# Nanobody variants against a TetR/AcrR family regulator

The target is a TetR/AcrR family transcriptional regulator from Actinomycetes.

Target sequence: MSLREQKKLETRQAISSVATRLFIRHGFDQVTIADVAEAARVAKMTVTNHFSRKEDLVFDIRNDFVDWPANLVRAAPEIPALVAVRDGCFAELDKAGPMLGFADVSFVRMVRQSERLTSALRDMHVDREIQLAAALYDRHPDRDLLARTAGAHLTSVLRLLLADVWQLTWQDVKRDELVKQIRDSAAVAFGQLEPALGDF

Starting nanobody, numbered sequentially along the chain: QLQLVETGGGLVKPGGSLRLSCVVSGFTISAYIMAWVRQAPGKELEWVSDIIVASNITYYADSVKGRFTISTDNAKNTLYLQMSSLKPEDTAVYYCARVEYINFQPVLYWGQGTQVTVSS

The two are predicted to dock like this:
Amino acid sequence: MSLREQKKLETRQAISSVATRLFIRHGFDQVTIADVAEAARVAKMTVTNHFSRKEDLVFDIRNDFVDWPANLVRAAPEIPALVAVRDGCFAELDKAGPMLGFADVSFVRMVRQSERLTSALRDMHVDREIQLAAALYDRHPDRDLLARTAGAHLTSVLRLLLADVWQLTWQDVKRDELVKQIRDSAAVAFGQLEPALGDF
Amino acid sequence: QLQLVETGGGLVKPGGSLRLSCVVSGFTISAYIMAWVRQAPGKELEWVSDIIVASNITYYADSVKGRFTISTDNAKNTLYLQMSSLKPEDTAVYYCARVEYINFQPVLYWGQGTQVTVSS
């Protein structure tokens, strides 16, 4: 990575960090792009060059988040899609990672208090389903409906697990107990899907 | 090599004052969000105060608002916490930290900490 590219990533990260702090303190809807630019001491255009939408300041890992289940399936073409997604889910759970929604409680509170952010998160789950369905279609291009329904089932489990992570985080459940509860829920949910998805 | 070195802690009577200092090397504090956090024995980490150094925008936890003041001396690359009207509940190890928000969480680079004890 060149020095110019490294500095661009550092600037992007600094802007996102300042924005997130302001959103947590004042509320997402109460802080403008201009406020972020002023607080970070950058031009407003610098902010908009790094972030197409205000919501991207919060969900700065949107592309990684959206592509994650599809990438799990693509990385393991020799095993059933359910197994690839389940194993990835347990690995992410073990590290309390962002792909299952692990977040600080102040971040969760900030998002829940904004209809724009909750709508953006909903769109990210829809985009996950679209990307996963495409990966499943690539495995079995003669079975488009099965690829779409399998994608919908698997991403619905991921969406509900994230919702539970956020609810338990909101309730101040300690990390060890939270992880244990989500692991148990994931085992049940993927188990329910196994007869429906089979070896697909 | 990043270093954050806190000083200024000690034993003080209730109602007293202390000024904590954090001398930073390895990065320029004016480019970052800097914070003071504390941990009392047997308790979880508590966010005390922070500052967006470039713009001097400050925030304080409700428990310290009106009693503590965060500030910087950018020429000396130093962060301060002026504490007044100290209470026994303020007894903790105080850490200076650089803050970045990554993967939906604050990520802290911490100093070694300085002990503040408020006792009769």

Every structure and effect on binding here is a model's prediction, not a measurement.

## Step 1: F104G

F104G, in CDR3, is predicted to be beneficial and becomes the parent. The phenylalanine lies against target F59, I61, P98, A103 and F107, with a backbone hydrogen bond to target D104, whereas glycine only grazes the surface. In exchange, binder N103 gains a backbone hydrogen bond to target D60 and contact with target I61. Removing the ring may let this neighbor settle better.

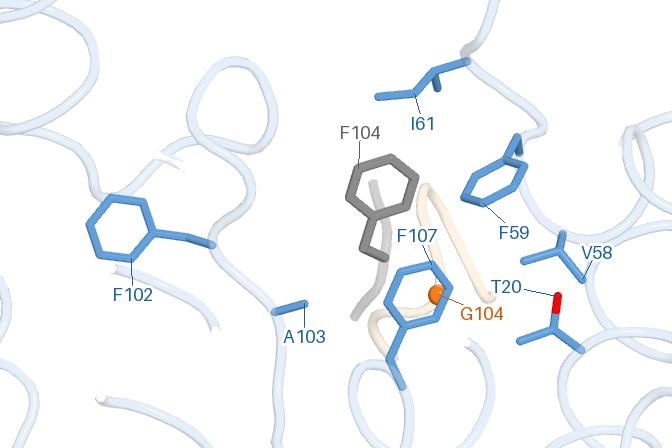
F104G, with the old side chain gray, the new residue orange, and target residues including F59, I61 and F107 blue. The close-ups each come from a single predicted structure, whose polar contacts are dashed; a bond that most other predictions lack is treated as absent in the text.

## Step 2: I33W

With I33W in CDR1, predicted binding is much weaker. Isoleucine touches target S17 and R21, while tryptophan keeps only R21, and binder Y101 loses its own contact with that arginine. The indole is probably too bulky to sit well against this helix.

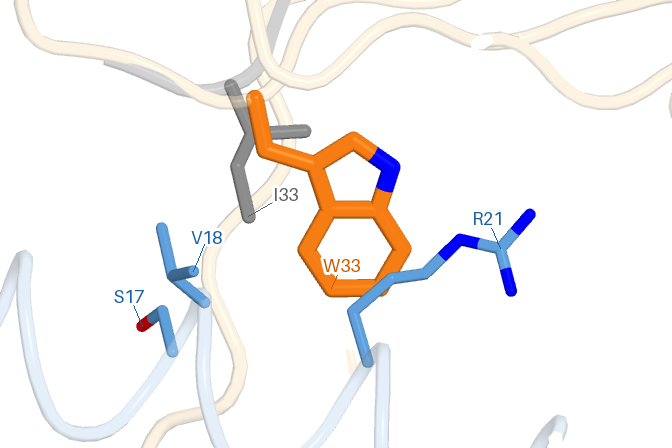
I33W beside target S17, V18 and R21.

## Step 3: I33S + I52D + S55I

I33S + I52D + S55I comes out far behind in the prediction, and the model cannot place the binder reliably. In the parent, I33 and I52 cover the target helix around R21, and binder S55 hydrogen-bonds to the backbone of target A39. Losing either nonpolar contact or the hydroxyl could be responsible.

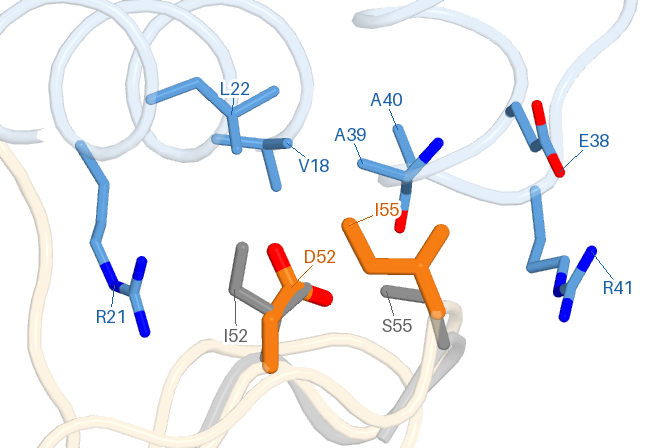
S55I and I52D laid onto the parent's pose, near target V18, R21 and A39.

## Step 4: I57W + Y59W + Q105K

I57W + Y59W + Q105K is a large predicted loss. Binder W57 adds target L22 and E38 to the existing A39 contact, and binder W59 stays against target R25. Lysine at 105 gives up the glutamine's contact with target A103 and its hydrogen bond to the target D104 backbone, and sits near target R175. Repulsion between these positive charges may contribute, though the tryptophans could also carry a cost.

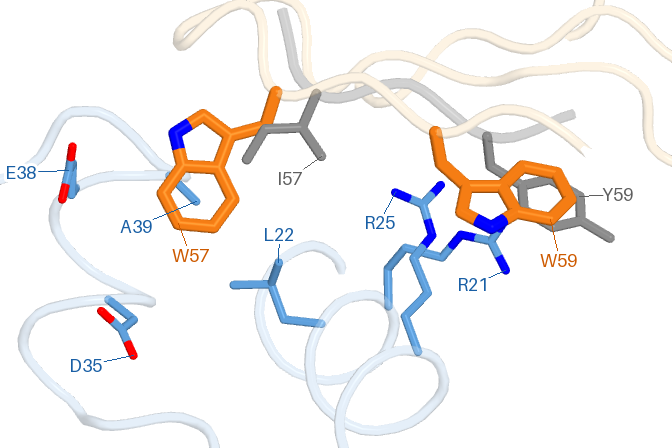
I57W and Y59W with target L22, R25, E38 and A39.

## Step 5: I52Q + Y101V + Q105L

I52Q + Y101V + Q105L is much less likely to bind, by the model, which finds no dependable arrangement for the complex. The parent's Y101 stretches across target S17, T20, R21 and I24, a span valine is unlikely to cover. The accompanying mutations make binder position 52 polar and remove the amide at 105, so the cause stays open.

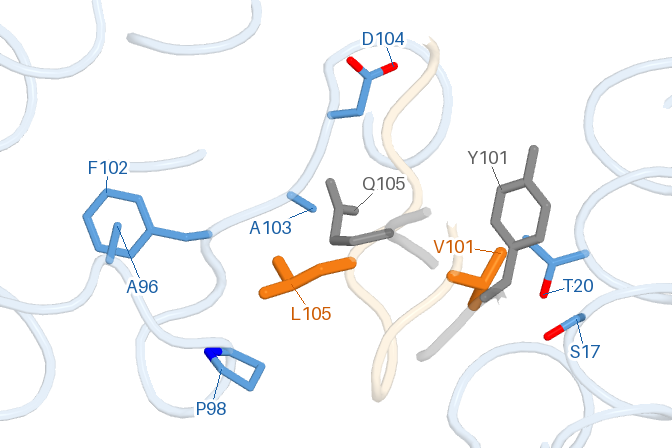
Y101V and Q105L with target S17, T20, A103 and D104.

## Step 6: G104M

G104M is predicted to be deleterious. Methionine reaches target P98, G101, A103 and F107 and makes a backbone hydrogen bond with target D104, but binder N103 loses its hold on target D60 and I61. This mirrors step 1 and suggests that filling the pocket does not pay when it displaces the neighboring residue.

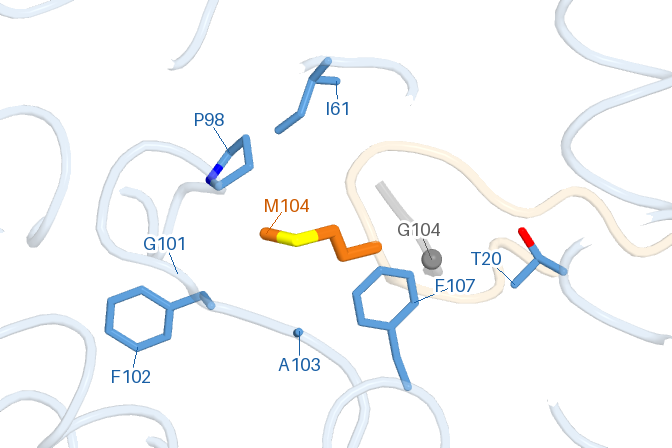
G104M among target P98, G101, A103 and F107.

## Step 7: I52D + Y59W

Predicted binding is far weaker for I52D + Y59W, and the binder's placement is uncertain. The parent's I52 rests on target V18, R21 and A39, and its Y59 on target R25. Despite the nearby arginine, aspartate may be costly to bury in that partly nonpolar patch, though its effect is not separated from the tryptophan's.

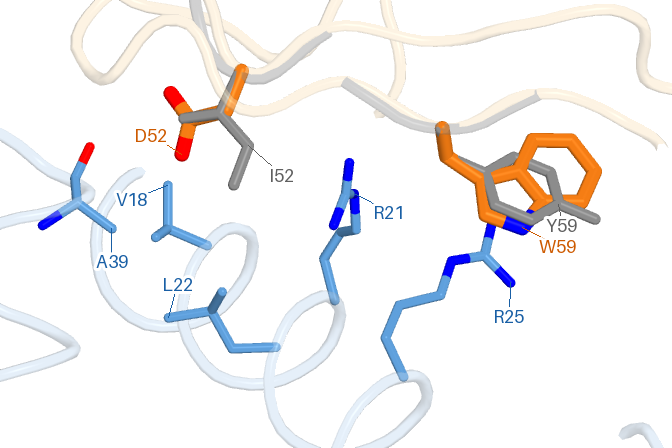
I52D and Y59W laid onto the parent's pose, near target V18, R21, R25 and A39.

## Step 8: D50N + Y101Q + N103T

D50N + Y101Q + N103T falls far behind in the prediction, leaving no trustworthy complex to inspect. Neutral asparagine cannot reproduce the salt bridges from binder D50 to target R21 and R25. The variant also loses the Y101 ring and alters the residue touching target D60, I61 and P98. Any of these could matter.

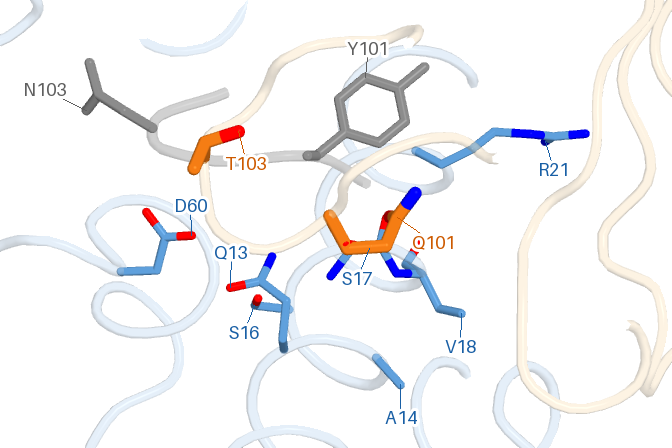
Y101Q and N103T laid onto the parent's pose, near target S17, R21 and D60.

## Step 9: I52L + T58Q + Q105K

I52L + T58Q + Q105K is predicted to be strongly deleterious, and the model settles on no clear binding mode. Binder T58 only brushes target R21 in the parent. Likelier causes are leucine's different branching against target V18 and A39, or the lysine, which approaches target R175 in step 4.

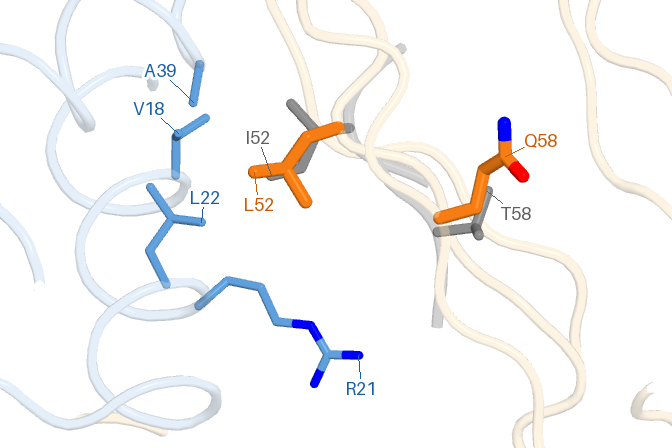
I52L and T58Q with target V18, R21, L22 and A39.

## Step 10: S55D

S55D alone brings a large predicted loss, with no reliable docking. The parent's serine nestles against target A39 and hydrogen-bonds to its backbone. Aspartate is larger and charged, and probably fits poorly so close to the end of this helix, where backbone carbonyls tend to be exposed.

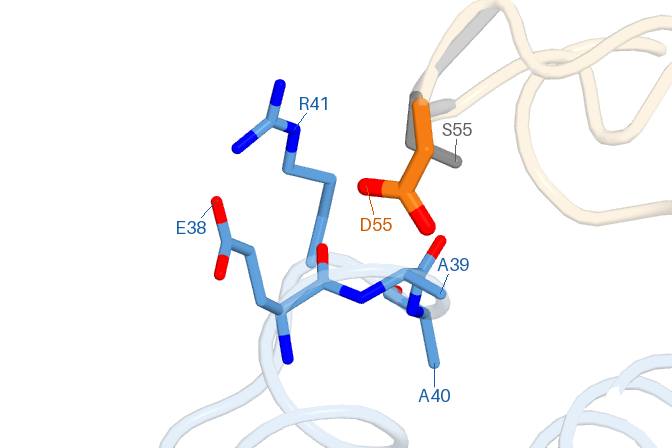
S55D laid onto the parent's pose, beside target E38, A39, A40 and R41.

## Step 11: Y59F + N103G

Y59F + N103G comes out ahead in the prediction and is the new parent. Binder F59 keeps the tyrosine's contact with target R25 and adds target R21, although binder D50 loses its salt bridge to R25. Binder G103 sheds contacts with target I61 and P98 but retains the backbone bond to target D60, and binder G104 now bonds backbone to backbone with target D104. Glycine's flexibility may let the loop hold both bonds, but neither mutation is tested alone.

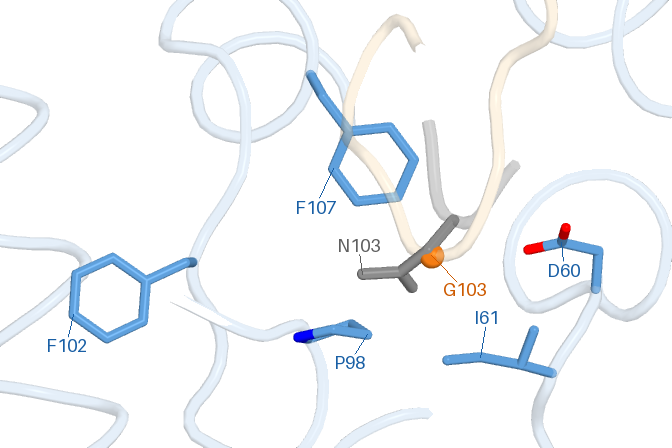
N103G near target D60, I61 and P98.

## Step 12: A31H + G104A + Q105Y

A31H + G104A + Q105Y is less likely to bind, by the model. Binder position 31 hardly reaches target A14 with either side chain, and binder A104 adds contact with target A103 and F107. Tyrosine at 105 trades the glutamine's hydrogen bonds to the backbone of target A96 and F102 for bonding to target R175. That trade may be unfavorable, but the contacts give no clear explanation.

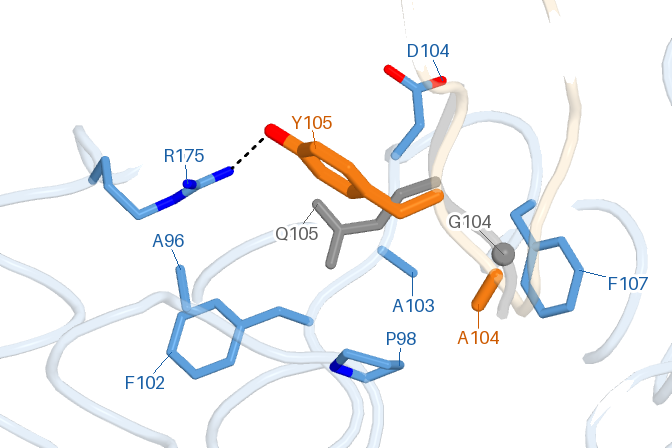
Q105Y and G104A with target A96, F102, A103, F107 and R175.

## Step 13: S55G

S55G is predicted to be neutral, and the parent keeps serine. Glycine still hydrogen-bonds to the backbone of target A39, using its own backbone. Taken with S55D, this suggests that a small residue able to make the bond matters more than the hydroxyl itself.

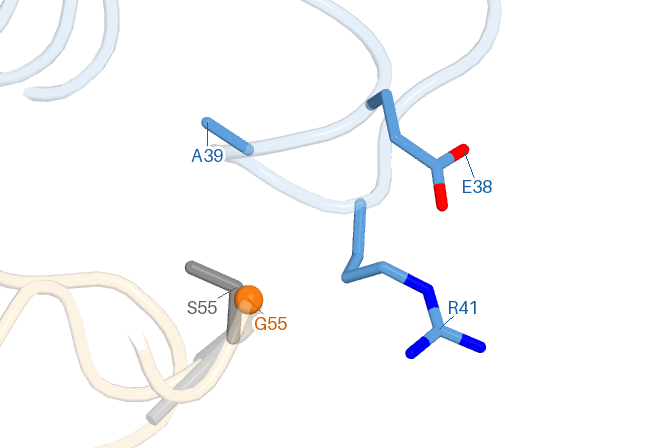
S55G beside target E38, A39 and R41.

## Step 14: N56G + E100R + G104F

Predicted binding is stronger with N56G + E100R + G104F, and all three are carried forward. Binder position 56 has no lasting target contact before or after. Binder R100 lies against target Q13 and A14, where glutamate only skims the helix. Binder F104 fills a largely aromatic pocket of target F59, F65, G101, A103, F107 and W166.

Unlike in the starting design, the ring now coexists with the backbone bond to target D60, perhaps because binder position 103 is glycine. In the framework, E44 gains a salt bridge to target K174, while binder K65 comes near the like charge of target R25. The gain cannot be assigned to any one mutation.

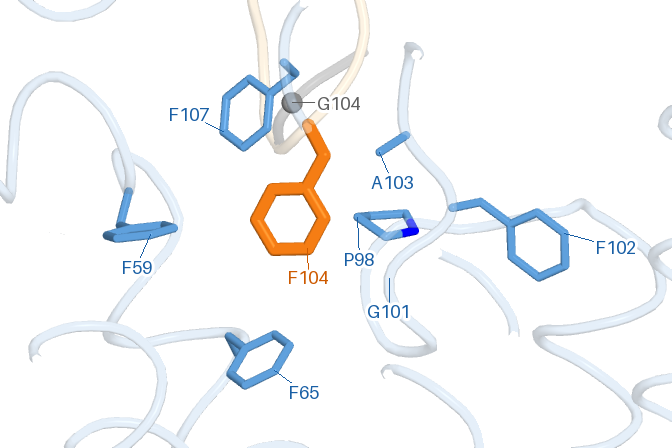
G104F among target F59, F65, G101, A103 and F107.

## Step 15: F59D + I102N

F59D + I102N comes out behind in the prediction. Aspartate forms a salt bridge with target R25 but loses the ring's packing against target R21 and R25, and binder I52 leaves target L22. Binder position 102 makes only glancing contact either way. An aromatic face may suit these arginines better than another opposite charge, though I102N could share the cost.

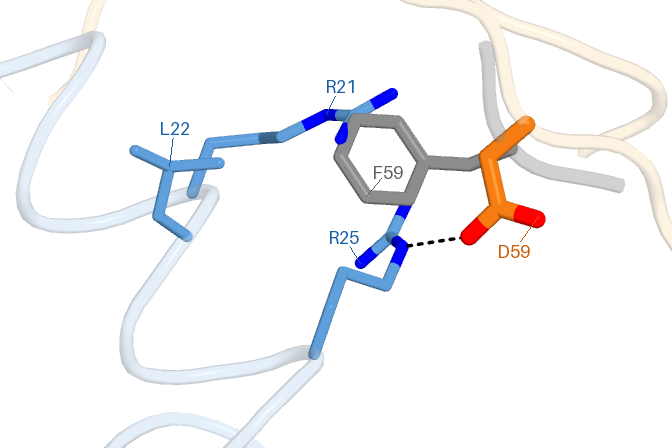
Binder mutation F59D beside target R21, L22 and R25.

## Step 16: I33W + R100H + F104W

I33W + R100H + F104W gives much weaker predicted binding. Binder W104 additionally reaches target I61 and L162, but binder G103 loses its bond to target D60. Histidine at 100 keeps target Q13 and drops A14. Binder W33 retains target S17 and R21, yet binder Y101 again loses R21. Since I33W alone is strongly deleterious in the step 2 prediction, it may account for much of this loss.

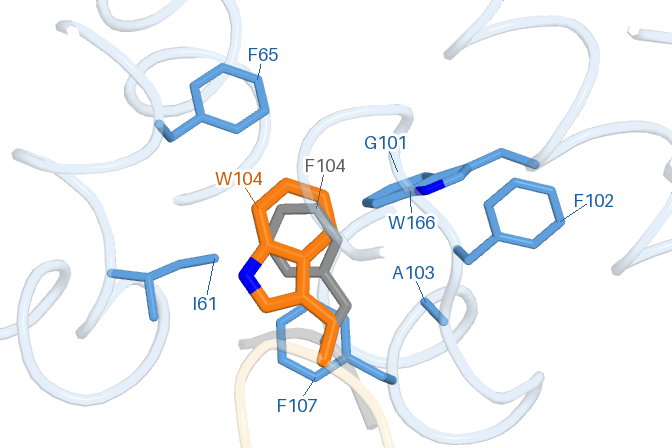
F104W among target I61, F65, F107 and W166.

## The resulting design

The best design is the step 14 variant, far ahead of the start in the prediction and with a confidently modelled interface. Its net mutations are N56G + Y59F + E100R + N103G, since position 104 returns to phenylalanine.

Final sequence: QLQLVETGGGLVKPGGSLRLSCVVSGFTISAYIMAWVRQAPGKELEWVSDIIVASGITFYADSVKGRFTISTDNAKNTLYLQMSSLKPEDTAVYYCARVRYIGFQPVLYWGQGTQVTVSS

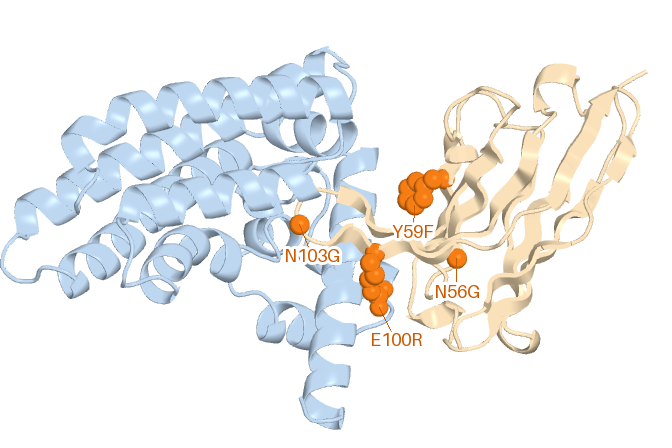
The final complex, with the target pale blue, the binder pale orange, and side chains that differ from the start as orange spheres.

## What this target wants from a binder

Along the target helix from Q13 to R25, the predictions favor branched nonpolar side chains at binder I33 and I52, aromatic rings at F59 and Y101, and an acid, D50, paired with target R21. Binder R100 extends this contact. Position 55 does well with a small residue, serine or glycine, that bonds to the target A39 backbone.

In CDR3, the favored arrangement pairs a flexible G103 with F104, filling the target's aromatic pocket while keeping backbone bonds to target D60 and D104. Binder Q105 supplies a neutral hydrogen-bonding group alongside.

The predictions argue most directly against tryptophan at binder position 33, aspartate at 55, and bulk at 104 that costs the bond to target D60. Replacing binder D50, I52 or Y101, or placing aspartate at 59 or lysine at 105, also looks unfavorable. That evidence comes only from combined mutations, as does the support for binder G56, F59, R100 and G103.